# Editing a minibinder against *Clostridioides difficile* ribonuclease H

A phenylalanine on a helix of *Clostridioides difficile* ribonuclease H presents its ring to a cluster of nonpolar side chains from a 71-residue helical minibinder. Every structure and effect described here comes from computational prediction, and none has been confirmed by experiment.

Target sequence: MNLIFNKSIKVKELNEKQEVVFYVDSFFDHMTKNIGYGLLLVINNRVIIKDLGLACMHSVNFSKNILGEIMGVIKATNIAFVNSYKEITIIHNSLGIEKWITNEWSIKDQVVMEYKKIIKNRTQYMKINFKIINTNANAYRKKRYGDGHLKLIYEFRSLAKFASKTIRI

Starting binder: GLTPEQLAEIKKLIAIIEQYKDAQSDGDTAAVARLDAEYNKQFAIVAPFVEGPNGEENLSPENKEWLRKNR

Computed backbone of the complex, before any changes:
């Protein structure tokens, strides 16, 4: 399985305690057949990193959107490792992202086994707090997440869509 | 689907993101600030192309107006 990322992203070391929050989303485009992911790093209510990419197509027994989220989560922990963050929160949209790590869901897929292996190795260096939210646009988003989250949800979901709509051969 | 012109604008945003990441990796804070501004301008151009499932977000008029004011 190919989980390679093109470039490590490094941010200047922080001088004060700050909540380190990653937002990860994915989008499968039925027209292009691409799986895009979008990623934001937010520290002290400021977007510090904006990223996007494509997931490699794999034969999996779960939704392609979850495959994109897996790639985004791995990328987030990679960024956190490079920047020596000791505790992070990952905002995500799929139950399996955490439940496969905690063994609440059985693992029957090699992609998920590799995902779990990578994340467990990263937890030797950092604490990872998983928080699930609904990233789909609808009238209830504002009520549930507040205005600040709505802007961020719009941005990181758009990044996933931008990636998924580019042409690849 | 997207027009070739819309795709070109999205590719410009992706190029800005890649330059932004390079500037961050180099520790070039002036370039990071400039590229963040370029990103915001280009994001505003391309975001409408992908709103919703087929290019439209399912947001109330109030939420759309809030996003416009806070961009």
């Amino acid at each position: 399985m190919n989980l390679i990322f093109n470039k490590s992203i490094k941010v200047k070391e922080l001088n004060e305690k700050q909540e380190v929050v990653f937002y990860v989303d994915s989008f499968f485009d039925h027209m292009t057949k691409n799986i895009g992911y979008g990623l934001l790093l937010v520290i002290n209510n400021r977007v510090i990193i904006k990223d996007l990419g494509l997931a490699c197509m794999h034969s999996v027994n779960f939704s392609k959107n979850i495959l994109g989220e897996i790639m985004g989560v791995i990328k987030a922990t990679n960024i956190a490792f490079v920047n020596s963050y000791k505790e992070i929160t990952i905002i995500h949209n799929s139950l399996g992202i955490e439940k496969w790590i905690t063994n609440e869901w059985s693992i029957k897929d090699q992609v998920v086994m590799e995902y779990k292996k990578i994340i467990k190795n990263r937890t030797q260096y950092m604490k990872i707090n998983f928080k699930i939210i609904n990233t789909n646009a609808n009238a209830y988003r504002k009520k549930r997440y507040g205005d600040g989250h709505l802007k961020l949800i719009y941005e990181f979901r758009s990044l996933a869509k931008f990636a998924s709509k580019t042409i690849r051969i | 689907g997207l027009t070739p012109e819309q795709l070109a604008e999205i590719k410009k945003l992706i190029a800005i993101i890649e330059q932004y990441k390079d500037a961050q990796s180099d520790g070039d804070t002036a370039a990071v600030a400039r590229l963040d501004a370029e990103y915001n301008k280009q994001f505003a151009i391309v975001a409408p192309f992908v709103e919703g499932p087929n290019g439209e977000e399912n947001l109330s008029p109030e939420n759309k107006e809030w996003l416009r004011k806070n961009r």

That phenylalanine, F162, meets the binder's I10, L13, F43, V46 and V50. Nearby, the binder's first helix lies along the target strand running from I48 to L52. Each design applies its edits to the best design so far, initially the starting binder.

## F43M and V50L

Binder F43 rests against the target's Y154, E155, S158 and F162. V50 contacts target K161, F162 and K165, and its backbone hydrogen-bonds to K161. Computed against the starting binder, the pair is negative for binding. The variant cannot be placed reliably, perhaps because these central positions need their original shapes, though the two edits cannot be separated.

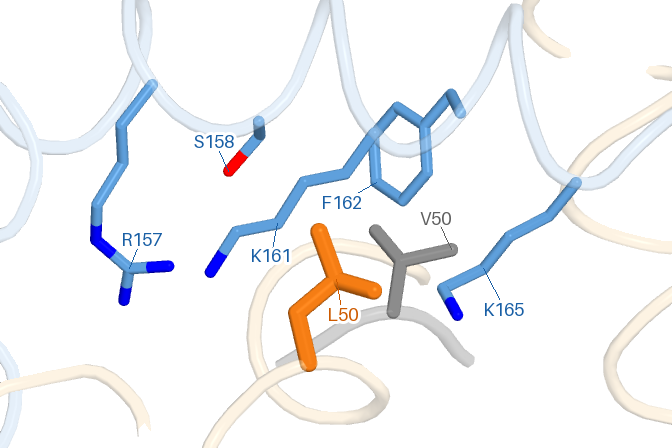
V50L near target K161, F162 and K165, with the old side chain gray, the new one orange and target residues blue. Each close-up shows one of several predicted models, with close polar atoms joined by dashes; the text counts only contacts that most of the models share.

## K21Q and V50A

Binder K21 forms a salt bridge with target D51, close to the like-charged K75, while V50 sits against target F162. With both edits in place, the binder plausibly binds worse in the prediction. No dependable complex emerges. Glutamine gives up the charge pair and alanine offers less nonpolar surface, so either could be responsible.

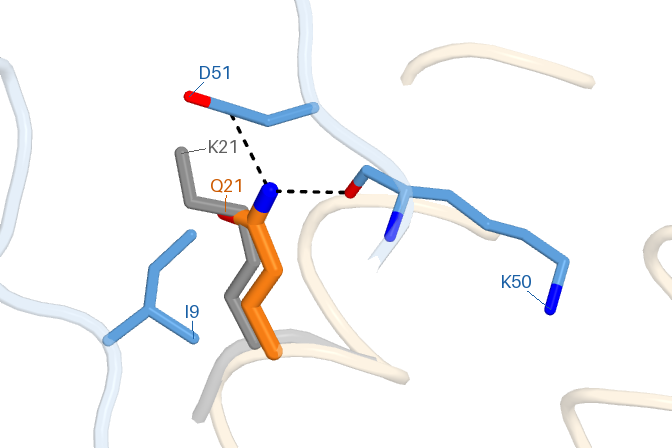
K21Q near target I9, K50 and D51.

## Q24D and E57D

Binder Q24 hydrogen-bonds to the backbone of target I48, and E57 only grazes target K161. Predicted binding after these edits is far worse than that of the best design so far. The binder's position becomes uncertain. One possible cause is the negative charge brought beside a largely nonpolar stretch of strand.

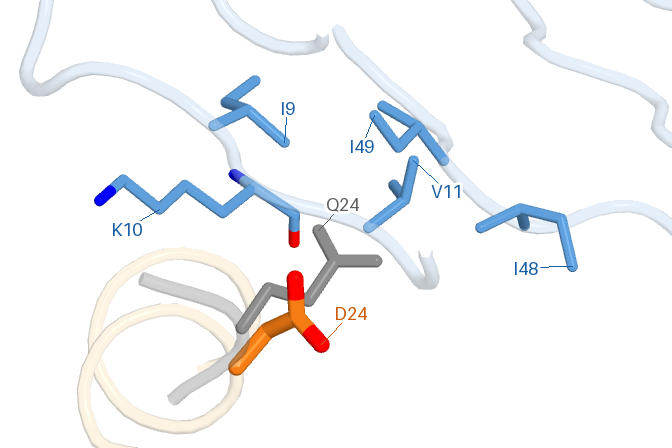
Q24D near target V11, I48 and I49.

## Q24E and E57N

The same binder positions change, Q24 at the backbone of target I48 and E57 at the fringe of K161. Of the two designs, the starting binder is predicted to bind far better. The variant again finds no convincing placement. Because glutamate matches glutamine in length, charge looks a likelier problem than reach, although position 57 changes both times.

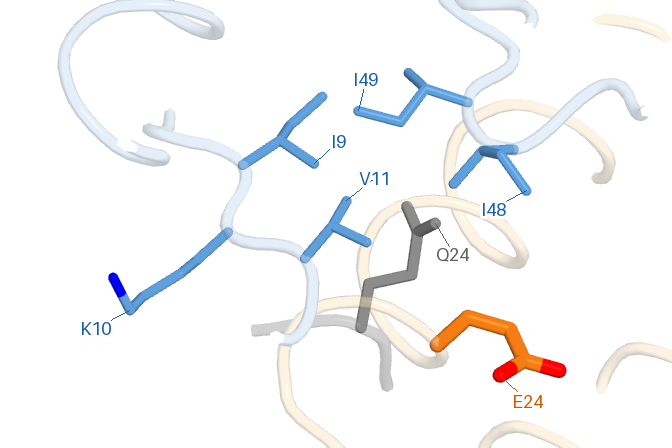
Q24E near target V11, I48 and I49.

## N40R

N40, in the binder's second helix, has no lasting contact with the target. The edit is predicted to enhance affinity and is carried forward. R40 forms a salt bridge with target E155, which probably outweighs its closeness to the positive K50. The binder also shifts, bringing its N63, W66 and R71 against target F62, D109 and W105, respectively.

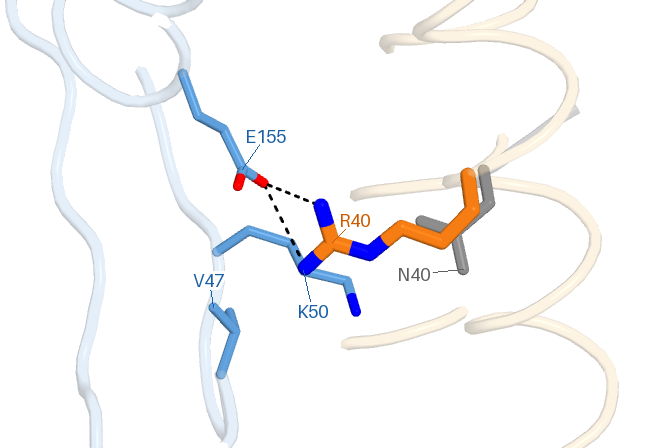
N40R near target V47, K50 and E155.

## D36E

Binder D36 forms a salt bridge with target K50. Computed against the N40R design, this edit is strongly negative for binding. The complex is no longer modelled with confidence. Since the charge is unchanged, the extra methylene may spoil the fit of a closely spaced ion pair.

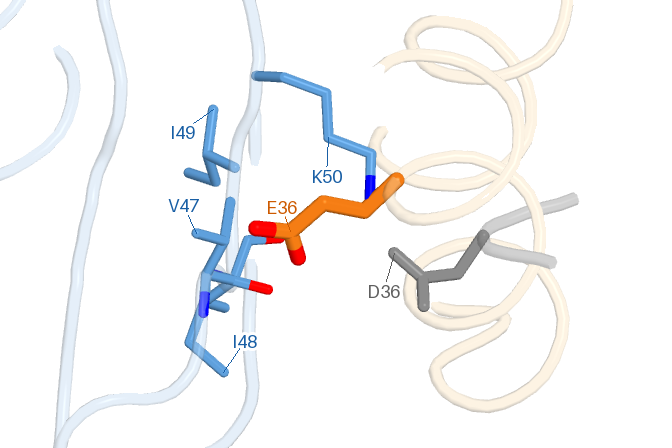
D36E near target I48, I49 and K50.

## L2I and V50L

Binder L2 leans on target K165, which V50 also touches alongside K161 and F162. With these edits, the binder is expected to bind far worse. I2 keeps its contact, whereas L50 gains target S158 but loses K165 and the backbone hydrogen bond to K161. The binder shifts, giving up contacts at target T166, Y154 and F62. Leucine may fit poorly at position 50, although it is never tested alone.

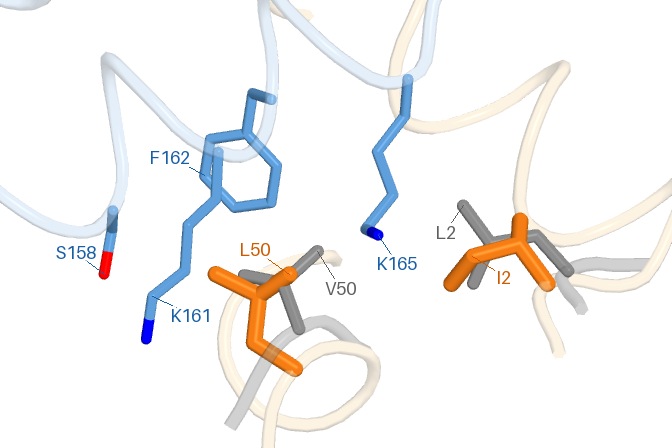
V50L and L2I near target S158, K161, F162 and K165.

## A47Y and E51F

Binder A47 and E51 both touch target Y154, and E51 now forms a salt bridge with target R144. Modelled binding after these edits falls far below that of the best design so far. No reliable arrangement is found. Two large rings may crowd Y154, and phenylalanine cannot preserve the ion pair.

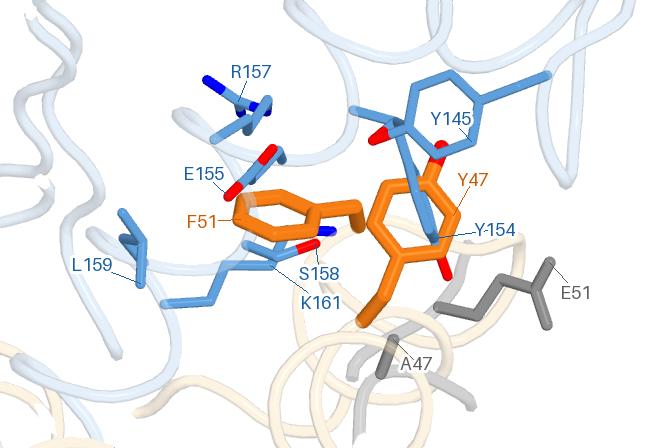
A47Y and E51F near target Y154, R157 and S158.

## K11Q and P53D

Binder K11 just brushes target T166, and the loop residue P53 makes no consistent contact. Between the best design so far and this variant, the prediction favors the variant, and both edits are kept. Q11 remains peripheral. D53 contacts target F27 and K161, hydrogen-bonds to K161 through its backbone and forms a salt bridge with K165, which binder L7 now also touches. An acid suits this lysine-rich edge, making P53D the likelier contributor, though it is not isolated.

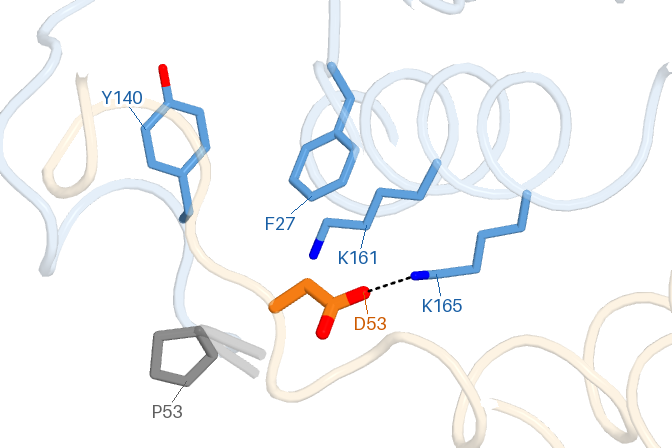
P53D near target F27, K161 and K165.

## N54D and W66F

Binder N54 skims target F27, while W66, in the third helix, has no stable partner at this stage. The pair is predicted to be about neutral for affinity and is not kept. D54 makes only glancing contacts, but F66 settles among target K64, I66, W100, D109 and V112. Neighboring binder residues gain contacts too, while L7 leaves target K165. These changes do not explain why the result is flat.

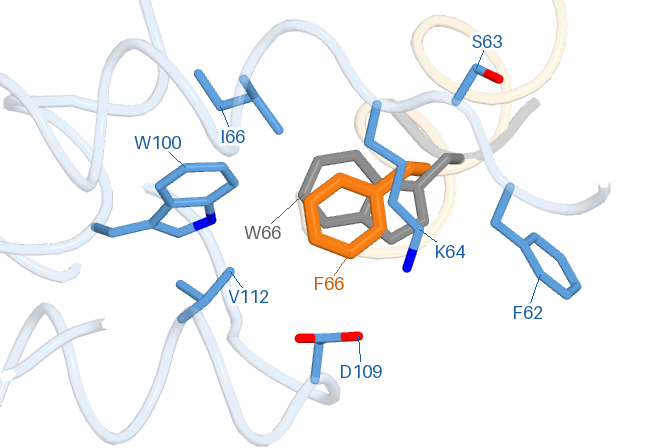
W66F near target K64, I66, W100, D109 and V112.

## Q24Y and W66F

Binder Q24 still hydrogen-bonds to the backbone of target I48, and W66 remains without a steady partner. Computed against the best design so far, this combination is positive for binding, and both edits are carried forward. Y24 trades the hydrogen bond for contact with target V11, I48 and I49, and binder Y20 also reaches I49. F66 occupies the same site as in the preceding design. Both rings cover nonpolar surface, which probably helps. The earlier flat result points toward Y24, but N54D clouds that comparison.

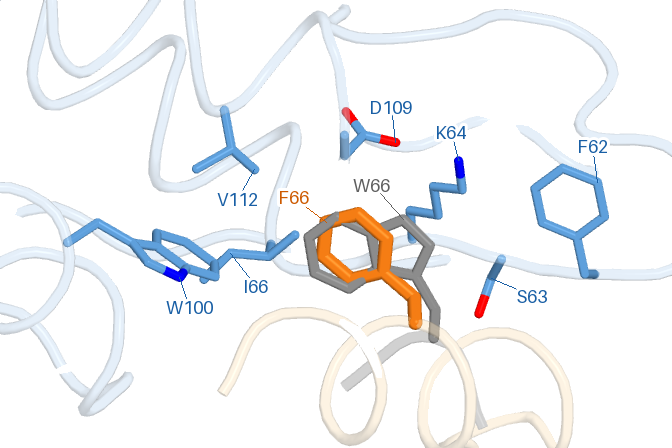
W66F near target K64, I66, W100, D109 and V112.

## N70Y

Binder N70 lies against target W100, hydrogen-bonding to it through the binder backbone, and also bonds to the backbones of target K108 and D109. With tyrosine here, the binder plausibly binds far worse, according to the prediction. Y70 holds no steady contact, and binder F66 loses target K64. A small amide apparently suits these backbone groups in a way that a bulky ring cannot.

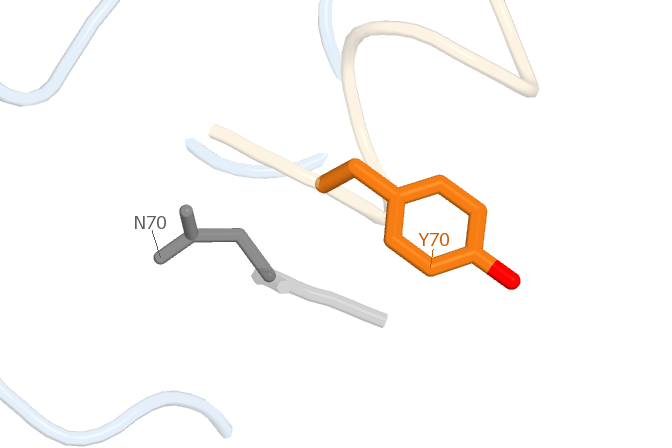
Close-up of N70Y on the binder.

## F43I

Binder F43 spans target Y154, E155, S158 and F162. Predicted binding after the edit is far weaker than that of the best design so far. I43 retains E155 and F162 but loses Y154 and S158. Nonpolar character alone seems insufficient: the broad ring probably covers this helix face better, which also fits the earlier methionine variant.

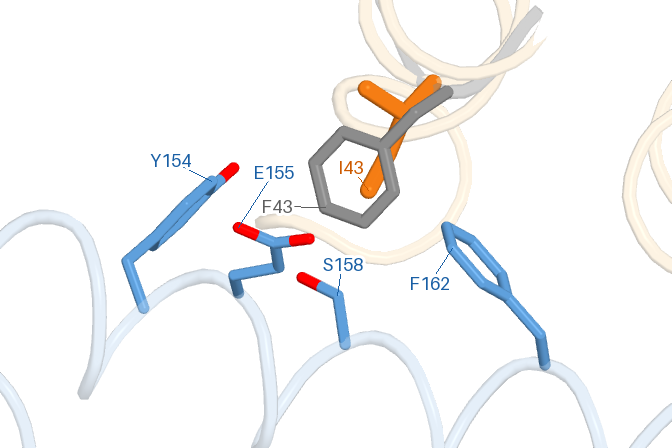
F43I near target Y154, E155, S158 and F162.

## D53Q and N58Q

Binder D53 engages target F27, K161 and K165, despite the like-charged D29 nearby, and N58 has no regular contact. Of the two designs, the best design so far is the better predicted binder by a wide margin. Q53 keeps only a contact with K161, and Q58 scarcely reaches target N65. The binder shifts, pulling its Y20 and Y24 off target I49. Loss of the salt bridge and backbone hydrogen bond is a likely cause, though N58Q may contribute.

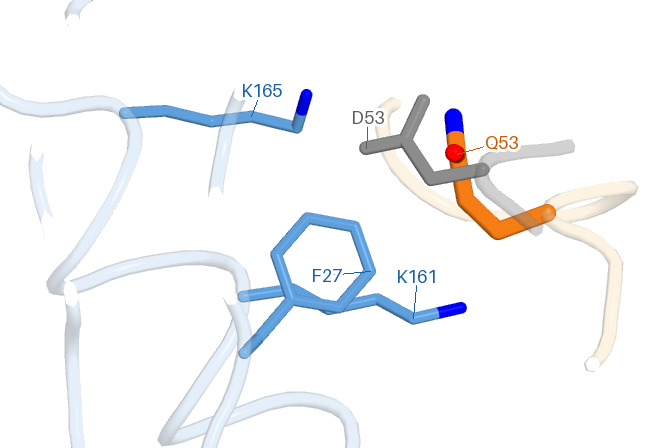
D53Q near target F27, K161 and K165.

## L7K and L13R

Binder L7 touches target K165, and L13 touches target F162. The pair is predicted to reduce affinity sharply. The binder has no well-defined position. Either edit could be costly, since one puts a positive charge near a lysine and the other puts one in the nonpolar cluster.

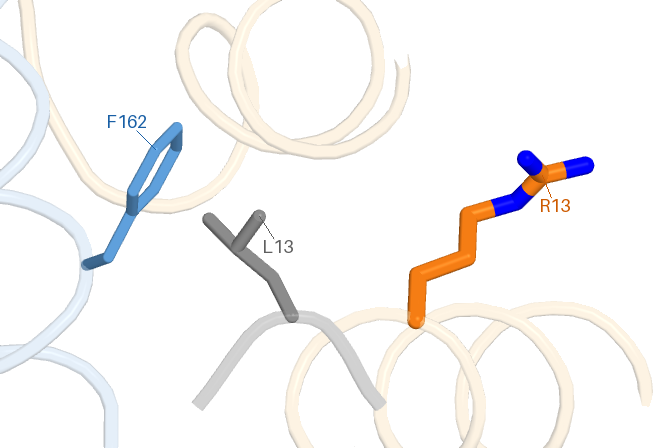
L13R near target F162.

## D53F

Binder D53, with its salt bridge to target K165 and its contacts with F27 and K161, now changes alone. Computed against the best design so far, the edit is strongly negative for binding. No trustworthy complex results. Together with the proline and glutamine variants, this suggests that a compact acid serves the loop better than a neutral residue, even with target F27 available as an aromatic partner.

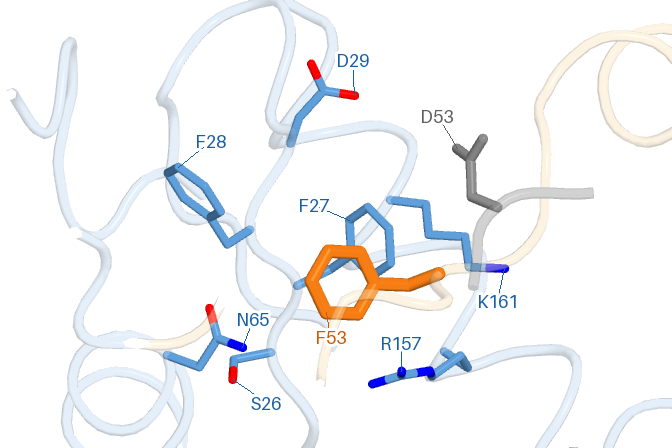
D53F near target F27, D29 and K161.

## Y24Q and E51A

Binder Y24 covers target V11, I48 and I49, and E51 rests against target Y154. With these edits, the binder is expected to bind far worse. Q24 regains its hydrogen bond to the I48 backbone, but the ring's contacts disappear, binder Y20 leaves target I49, and A51 no longer reaches Y154. This is consistent with a preference for tyrosine at position 24, although E51A may share the cost.

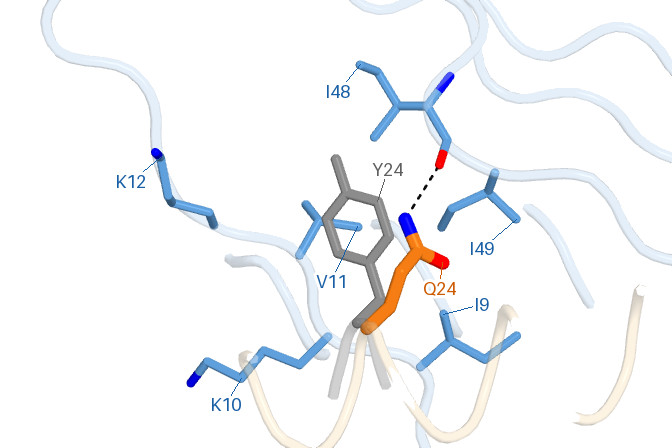
Y24Q near target V11, I48 and I49.

## The final design

The best design overall carries K11Q, Q24Y, N40R, P53D and W66F. It has a confidently modelled interface and is predicted to bind far better than the starting binder.

Final sequence: GLTPEQLAEIQKLIAIIEQYKDAYSDGDTAAVARLDAEYRKQFAIVAPFVEGDNGEENLSPENKEFLRKNR

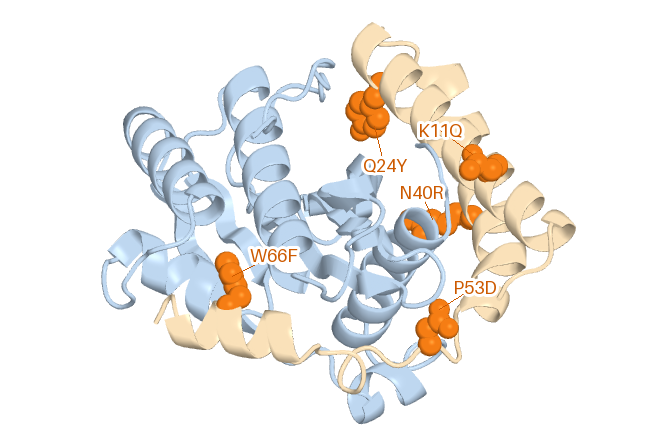
The final complex, with the target pale blue, the binder pale orange and the side chains that differ from the start as orange spheres.

## What the target wants from a binder

The predictions favor a closely fitted nonpolar core around target Y154 and F162, with phenylalanine at binder position 43 and, on evidence from paired edits, leucine at 13, alanine at 47 and valine at 50. They also favor rings on the flanking patches: tyrosine at 24 over target V11, I48 and I49, and phenylalanine at 66 near target I66, W100 and V112. Neither ring's benefit is isolated.

Around the core, the preferred binder residues complement the target's charges: D36 for K50, R40 for E155, D53 for K165 and, less certainly, K21 for D51. Binder N70 supplies hydrogen bonds to the backbone of the target's K108–D109 loop.

The predictions argue against a longer acid at binder position 36, isoleucine at 43, and bulky rings at 53 or 70. More tentatively, they discourage acids at 24, positive charges at 7 and 13, resizing position 50, and replacing E51 with a nonpolar residue.